Mutational analysis of a minibinder against an Lrp/AsnC family regulator

The starting design was a 66-residue minibinder modelled against an Lrp/AsnC family transcriptional regulator from Alphaproteobacteria.

Target sequence: MEKCMISEKNVDSFDRAILRIVQSDASIPLRAIADRVNLSRAAVQRRLRRMEEEGVIVRNVAMVDPSKIGKHLTVLVEVQIVAAEIEILDRVKHAFKVPEVQQCYNCTGDADFVLIMVVSAMEEYNLIARKLLYENKDVKWFRTLVVYDRVKVGVEVPVDL

Starting binder sequence: SVTRRRFTVEIEHEGKVARLELVFDSRFPDEPVVRAHVRVEGFEWDDEAFERLERAYREAEAEARR

Modelled complex:
């Protein structure tokens, strides 16, 4: 295990308070963050920069409502691969990194992967599934679940312990 | 009440069979197929096999709407 004093990170209570705010709204002004967490604007800025440099904050992105841009269908797909071999796993992980796959998890259980796909309609899903799943020689079986309602969707991480 | 209609469909192509489970759920009246379980092992998917699959989906959809 490599130990690097510069890269070792301690997320303190102030950092967690900042993260709570920016995960909800990343466009909030530094001054408003500072007021809420009882730090100076400069202190908040230094902490945000450090958390970005250290990879605590990976990136800043907009949250988009799929239905407002014509992506009306969300599909969950459970996938089992033919064998749990390193080469097959790496190949499948690479194959599943396509824009229509919003999330891909390699997990325990009967399936080896769970995909969350966002597409415009069932016709688009079927087209993508042809290459990604049906014709994929590494895939043994898959099961499709069509989402009726996106009850809670997001990537926020609970920051308090 | 919620009803679910389940169809087991077999696609035969070049001497091999793929089996699918199609489920229609009354909670999704405008989406006729809400669930499928497709076994891919040993079955070669080509344009003809996909055409057969499409026909099976249409038949199941028509039956589910009756």
């Amino acid at each position: 295990m490599e130990k690097c004093m510069i890269s070792e990170k301690n997320v303190d209570s102030f950092d967690r308070a900042i993260l709570r705010i920016v995960q909800s709204d990343a466009s909030i002004p530094l001054r408003a963050i500072a007021d809420r967490v009882n730090l100076s604007r400069a202190a908040v800025q230094r902490r945000l920069r450090r958390m970005e440099e250290e990879g605590v904050i990976v990136r800043n992105v907009a949250m988009v409502d799929p239905s407002k841009i014509g992506k009306h269908l969300t599909v969950l797909v459970e996938v089992q691969i033919v064998a749990a071999e390193i080469e097959i796993l790496d190949r499948v992980k690479h194959a599943f990194k396509v824009p229509e796959v919003q999330q891909c998890y390699n997990c325990t259980g009967d399936a080896d992967f769970v995909l969350i796909m966002v597409v415009s309609a069932m016709e688009e899903y079927n087209l993508i599934a042809r290459k990604l799943l049906y014709e994929n020689k590494d895939v043994k079986w898959f099961r499709t679940l069509v989402v009726y309602d996106r009850v809670k969707v997001g990537v926020e991480v609970p920051v308090d312990l | 009440s919620v009803t679910r209609r389940r169809f087991t469909v077999e696609i035969e192509h070049e001497g091999k069979v793929a089996r699918l489970e199609l489920v229609f759920d009354s909670r999704f009246p405008d989406e006729p197929v809400v669930r499928a379980h497709v076994r891919v092992e040993g079955f070669e998917w080509d344009d003809e096999a996909f055409e057969r699959l499409e026909r099976a989906y249409r038949e199941a959809e028509a039956e589910a709407r009756r």

The binder lay along a helix and the following strand of the target. Binder Trp45, Phe50 and Leu53 gathered around target Tyr134, with Phe50 also contacting target Arg130 and Glu135. Binder Asp47 formed a salt bridge with target Arg130, binder His37 rested on target Phe142, and binder Phe28 met target Tyr148. All structures and binding effects described here came from computation rather than experiment. Each candidate was built on, and compared with, the best design so far, termed the current lead. Mutations always refer to the binder.

(1) L53F enlarged a residue in helix 1 that packed against target Tyr134. Predicted affinity was essentially unchanged, and the starting design remained the current lead. Phe53 only grazed the tyrosine, so the aromatic ring apparently offered no better fit than leucine.

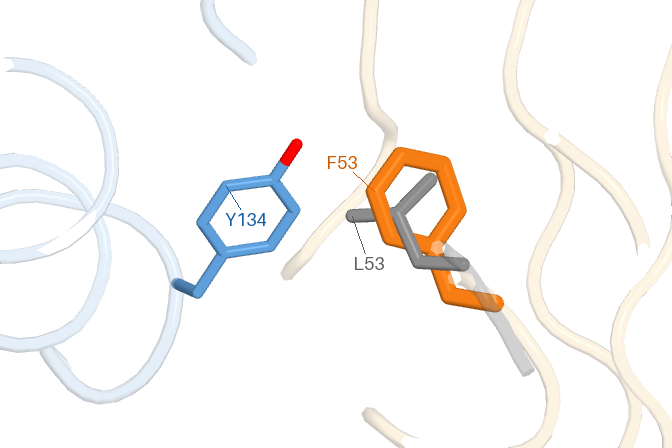
L53F beside target Tyr134, with the old side chain in gray, the new one in orange and target residues in blue. Throughout, dashed lines are the polar contacts of just the one model drawn; the text counts only contacts that most of the models share.

(2) R39D+R52Q removed two arginines: Arg39, in strand 3, brushed target Lys140, while Arg52, in helix 1, had no persistent target contact. The pair was predicted to boost binding and became the current lead. Asp39 lightly touched target Lys140 and Trp141, and Gln52 stayed off the interface. Binder His37, Val40 and Glu41 gained contacts with target Trp141, Val139 and Val82, respectively. Less positive charge near Lys140 may have let the strand settle closer, although neither mutation was tested alone.

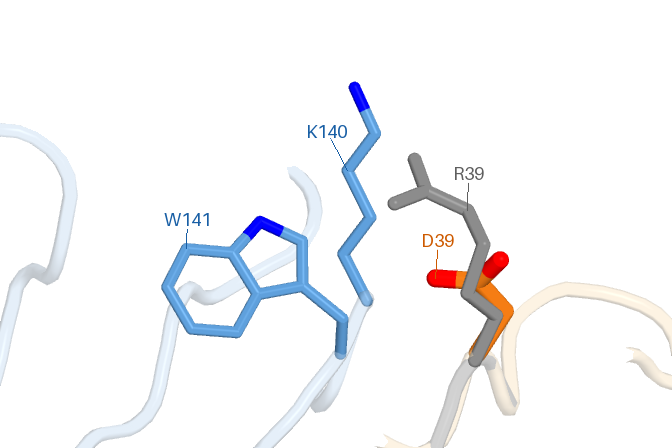
R39D with target Lys140 and Trp141.

(3) A36V+D47N altered Ala36 in strand 3, whose backbone hydrogen-bonded to that of target Thr144, and Asp47 in helix 1, by now only marginally touching target Arg130. A large loss was predicted, and no reliable binding pose emerged. Crowding by valine or removal of a negative charge near Arg130 could have contributed.

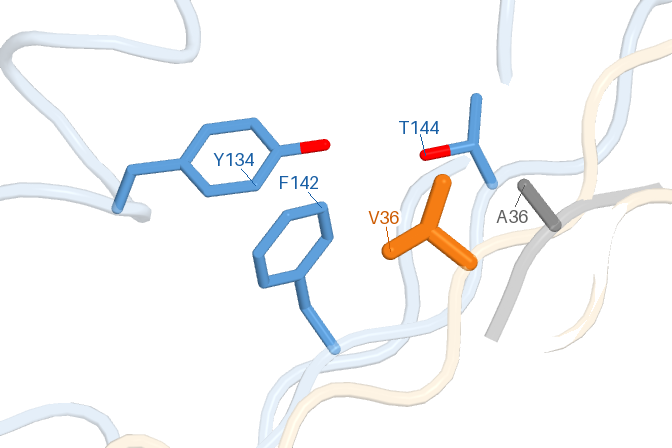
A36V with target Tyr134, Phe142 and Thr144.

(4) R35I+F50Y changed Arg35 in strand 3, which lay against target Arg143, and Phe50 in helix 1, which contacted target Arg130, Tyr134 and Glu135. The modelled interaction got stronger, and both mutations were carried forward. Tyr50 preserved the packing on Arg130 and Tyr134 and added a hydrogen bond to Glu135. Ile35 only skimmed target Tyr134 and Thr144, while binder Asp25 gained packing and a hydrogen bond with target Tyr148. The new hydroxyl and relief of repulsion between arginines were both plausible, inseparable explanations.

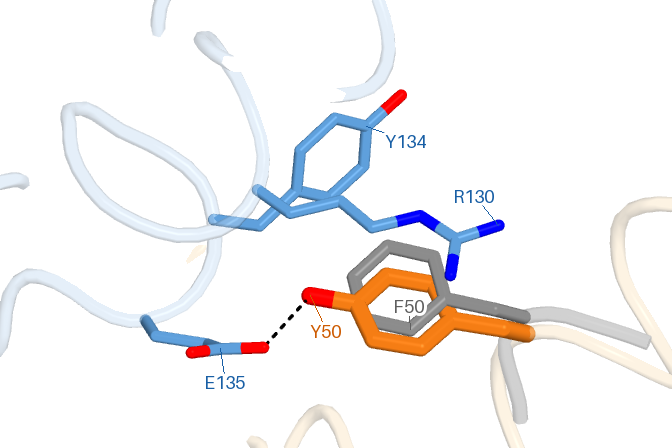
F50Y with target Arg130, Tyr134 and Glu135.

(5) I35L+H37T replaced two strand 3 residues. Ile35 had slight contact with target Tyr134 and Thr144, whereas His37 packed against target Trp141 and Arg143 and hydrogen-bonded to the latter. Predicted affinity was lower, and the candidate was dropped. Leu35 reached target Arg143 and Leu145, but Thr37 merely brushed target Phe142 and Arg143, and binder Asp25 lost its packing on target Tyr148. Losing the histidine's interactions may have outweighed the leucine's new contacts.

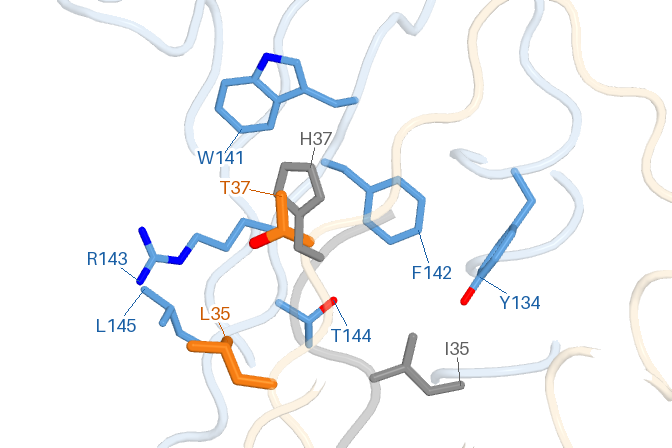
H37T and I35L with target Tyr134, Trp141, Phe142, Arg143, Thr144 and Leu145.

(6) A36V+Y50L revisited Ala36, the backbone partner of target Thr144, and replaced Tyr50, which contacted target Arg130, Tyr134 and Glu135. These mutations were predicted to diminish binding and were not kept. Leu50 still packed on Arg130 and Tyr134 but could not hydrogen-bond to Glu135. Binder Asp47 regained its salt bridge with Arg130, while binder Asp25 lost its hold on target Tyr148. The missing phenol was a plausible cause. Val36 retained the backbone bond, suggesting that valine alone did not explain candidate 3.

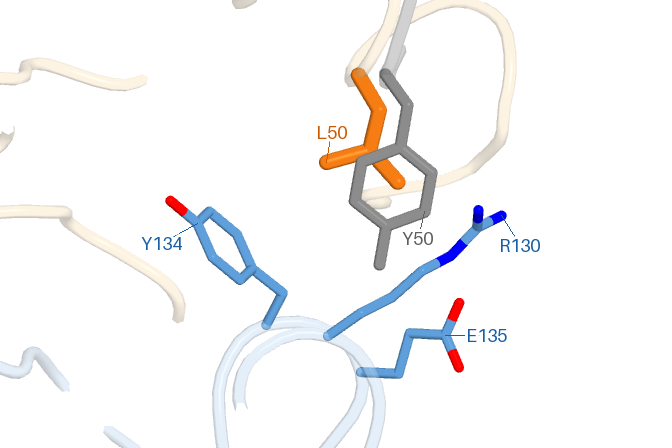
Y50L with target Arg130, Tyr134 and Glu135.

(7) H37E put an acid in place of the strand 3 histidine that lay across target Trp141 and Arg143. Predicted affinity was much lower, and His37 was retained. Glu37 scarcely reached Trp141 and formed no salt bridge with Arg143, and binder Asp25 no longer packed on target Tyr148. Together with candidate 5, this suggested that a flat ring able to hydrogen-bond suited the site better than a short polar or acidic side chain.

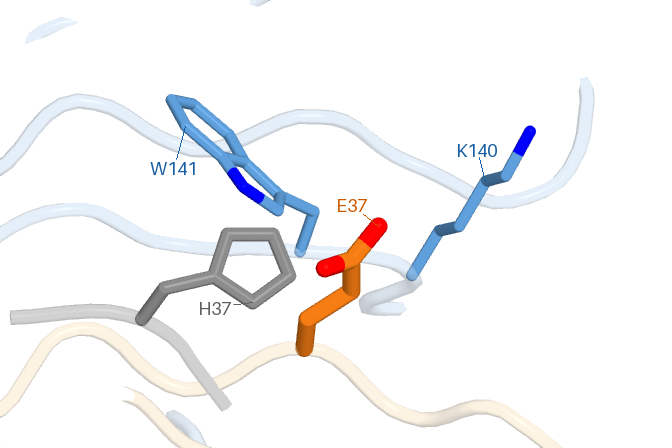
H37E with target Lys140 and Trp141, with the previous binder superposed on the new pose.

(8) E41D shortened a loop residue that packed against target Val82 and Lys140 and shared a backbone hydrogen bond with Lys140. The modelled interaction got weaker, so Glu41 stayed. Asp41 made no lasting contact, and binder His37 lost its interactions with target Arg143. Because charge was conserved, the position probably depended on glutamate's reach or backbone preferences.

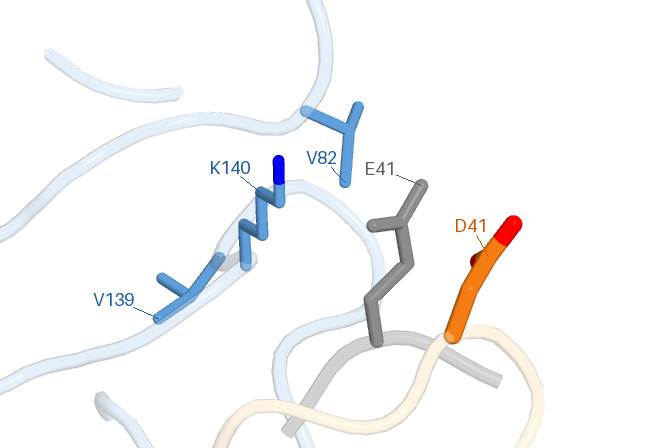
E41D with target Val82, Val139 and Lys140.

(9) V34L lengthened a strand 3 side chain that rested on target Val146. The result was a predicted loss, leaving the current lead in place. Leu34 contacted both target Thr144 and Val146, but binder Asp25 and His37 lost their packing on target Tyr148 and Arg143, respectively. The extra bulk may have displaced the strand, a conformation that valine also favors more than leucine does.

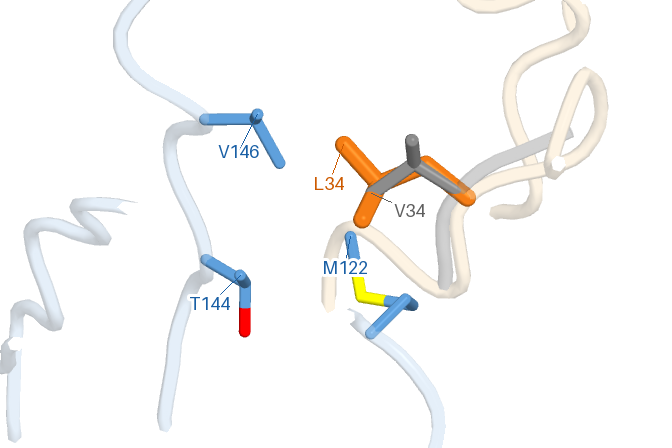
V34L with target Met122, Thr144 and Val146.

(10) D25T replaced the strand 2 aspartate that packed against and hydrogen-bonded to target Tyr148. It was predicted to diminish binding sharply and was discarded. Thr25 hardly touched the tyrosine. Binder Glu31 moved from target Met122 to Tyr148, and binder Val34 gained contact with target Thr144, while binder Phe28 and His37 lost packing on target Val146 and Arg143. The branched side chain may have disturbed the adjoining loop.

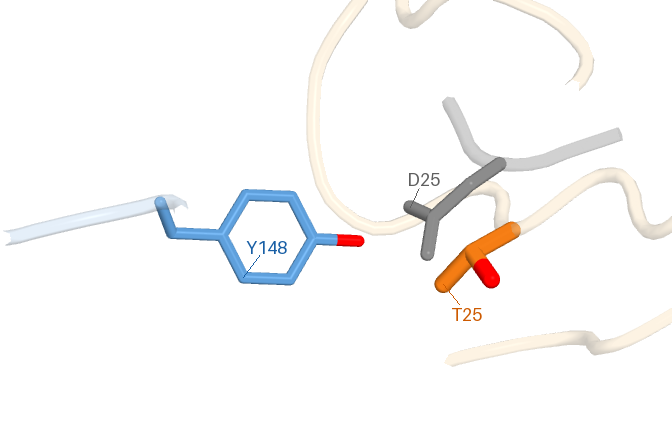
D25T with target Tyr148.

(11) E31S trimmed a loop residue that lay against target Met122. Predicted affinity was lower, and the mutation was not adopted. Ser31 kept only a glancing contact, and binder Asp25 lost its hydrogen bond to target Tyr148. Glutamate's methylene groups probably gave the methionine a packing surface that serine could not supply.

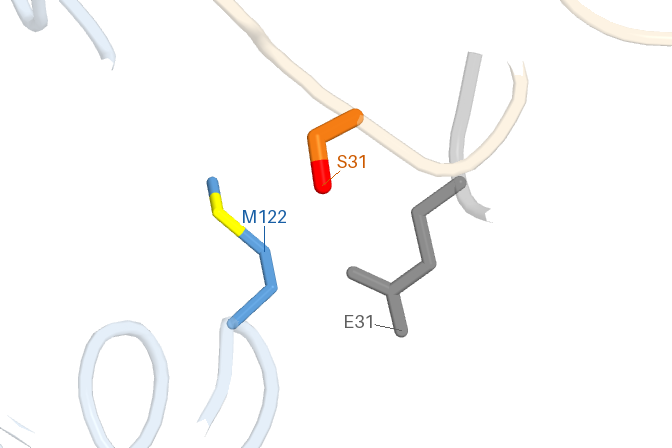
E31S with target Met122.

(12) R27E+L53V reversed the charge of loop residue Arg27, which packed against and hydrogen-bonded to target Tyr148, and shortened Leu53, a helix 1 contact of target Tyr134. The modelled interaction got far weaker, with no dependable pose, and the pair was rejected. Disturbing both tyrosine sites at once may have been responsible, but the individual effects were unresolved.

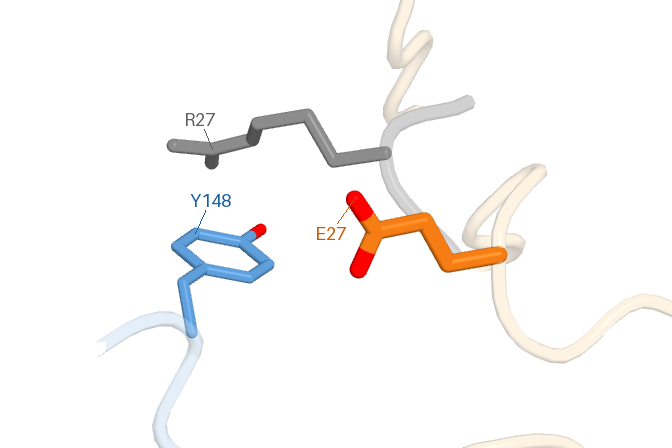
R27E with target Tyr148, with the variant superposed on the earlier design's pose.

(13) W45L exchanged the loop tryptophan on target Tyr134 for a smaller hydrophobic residue. A large predicted loss followed, and Trp45 was kept. The variant could not be placed on the target with confidence. The broad indole ring was probably needed to cover the tyrosine, to support the binder's own loop, or both.

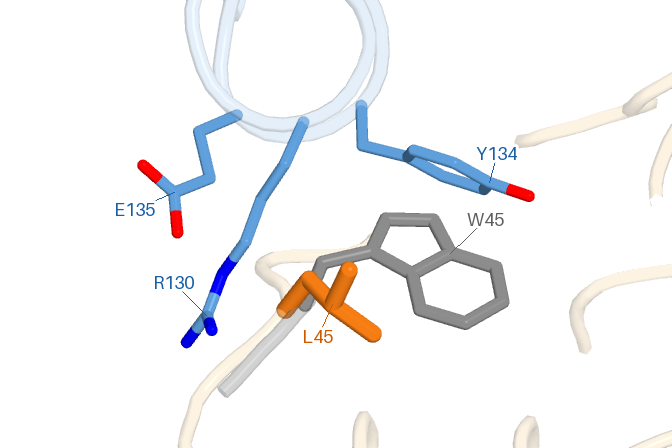
W45L with target Arg130, Tyr134 and Glu135.

(14) F43E introduced a charge at a loop position that only grazed target Lys137. Predicted affinity fell steeply, no convincing pose was found, and the current lead stood. So slight a contact did not explain the result. Phe43 may instead have helped to organize the binder around neighboring interface residues.

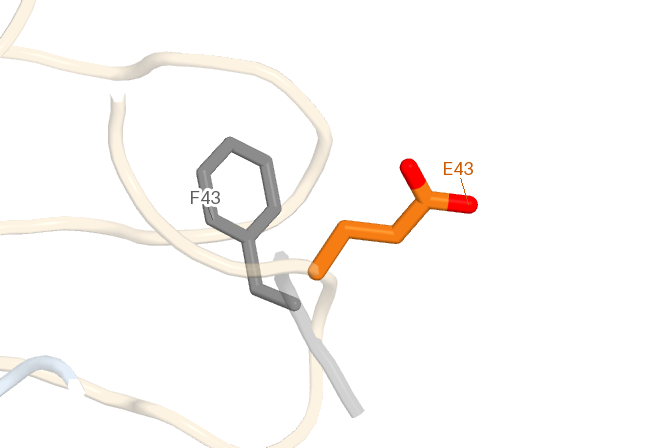
F43E, with no target residue close enough to be drawn.

(15) V33M changed a strand 3 residue with no sustained target contact. This gave a predicted gain and became the current lead. Met33 also stayed clear of the target, but binder Val34 added packing on target Thr144, while binder Asp25 lost its packing on target Tyr148. The contacts gave no clear explanation, and any benefit was probably indirect, perhaps through the position of the strand.

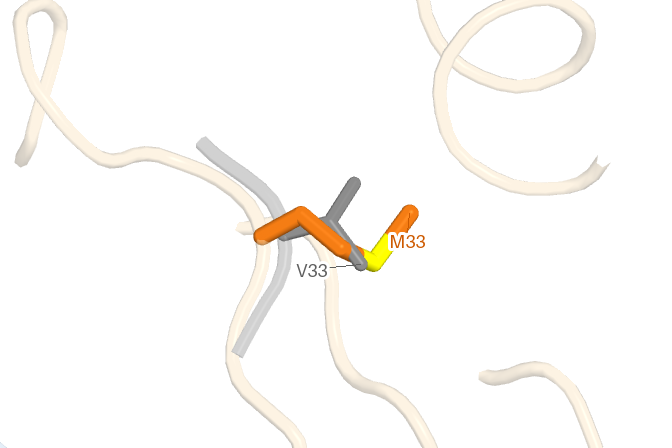
V33M, with no target residue near enough to be drawn.

(16) R27E+E41F altered two loop residues: Arg27, which engaged target Tyr148, and Glu41, which contacted target Val82 and Lys140. The combination was predicted to diminish binding and was set aside. Phe41 preserved both the packing and the backbone bond to Lys140, whereas Glu27 lost the hydrogen bond and nearly all contact with Tyr148. This pointed toward R27E without isolating it. The surviving pose also suggested that L53V had contributed in candidate 12.

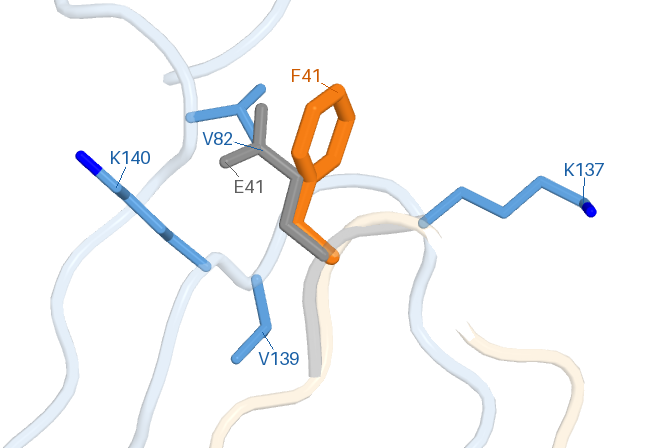
E41F with target Val82, Lys137, Val139 and Lys140.

(17) D25S+V40T changed Asp25, which by now had no stable target contact, and loop residue Val40, which packed against target Tyr134, Val139 and Phe142 and bonded to the Lys140 backbone. The modelled interaction was about as strong as before, and the current lead was retained. Ser25 hydrogen-bonded to target Tyr148. Thr40 kept Val139 and the Lys140 bond, but traded its aromatic contacts for a hydrogen bond to the Tyr134 backbone. Binder Val34 and His37 lost packing on target Thr144 and Arg143. New polar bonds may have roughly offset the lost packing.

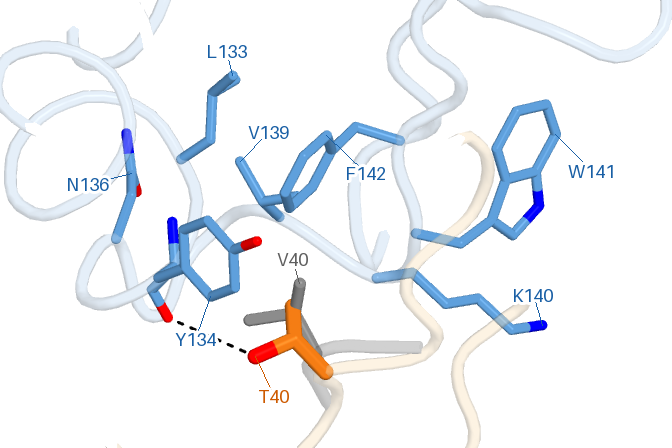
V40T with target Leu133, Tyr134, Asn136, Val139, Lys140, Trp141 and Phe142.

The best design was candidate 15, carrying V33M+R35I+R39D+F50Y+R52Q. Its predicted affinity was much higher than that of the starting design, and its interface was modelled with confidence.

Final binder sequence: SVTRRRFTVEIEHEGKVARLELVFDSRFPDEPMVIAHVDVEGFEWDDEAYEQLERAYREAEAEARR

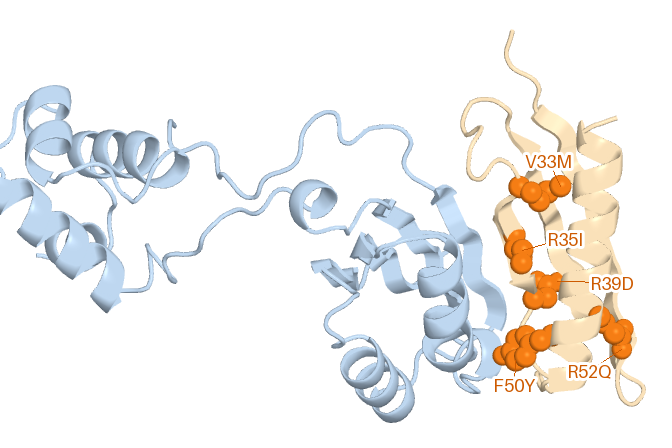
The final complex, with the target in pale blue, the binder in pale orange and side chains differing from the start as orange spheres.

Overall, the predictions favored a binder that paired with the target's strand and covered a tyrosine near each end. Binder Ala36, Val38, Val40 and Glu41 made backbone hydrogen bonds along target Thr144, Phe142 and Lys140. Along this stretch, the preferred side chains were a compact valine at 34, histidine at 37 against target Trp141 and Arg143, and a residue longer than aspartate at 41.

Target Tyr134 was best served by a hydrophobic cluster of binder Val38, Val40, Trp45, Tyr50 and Leu53, with the Tyr50 hydroxyl reaching target Glu135 and binder Glu44 forming a salt bridge with target Lys137 nearby. At the other end, binder Arg27 and Phe28 held target Tyr148, and the long side chain of binder Glu31 covered target Met122.

The predictions favored removing arginines at 35 and 39, near the target's basic residues, though only in paired mutations. They disfavored shrinking residues 31, 41 or 45, enlarging residue 34, threonine at 25, and acids at 37, 43 and probably 27. Positions with little or no target contact also needed care, since both Met33 and Phe43 influenced predicted binding.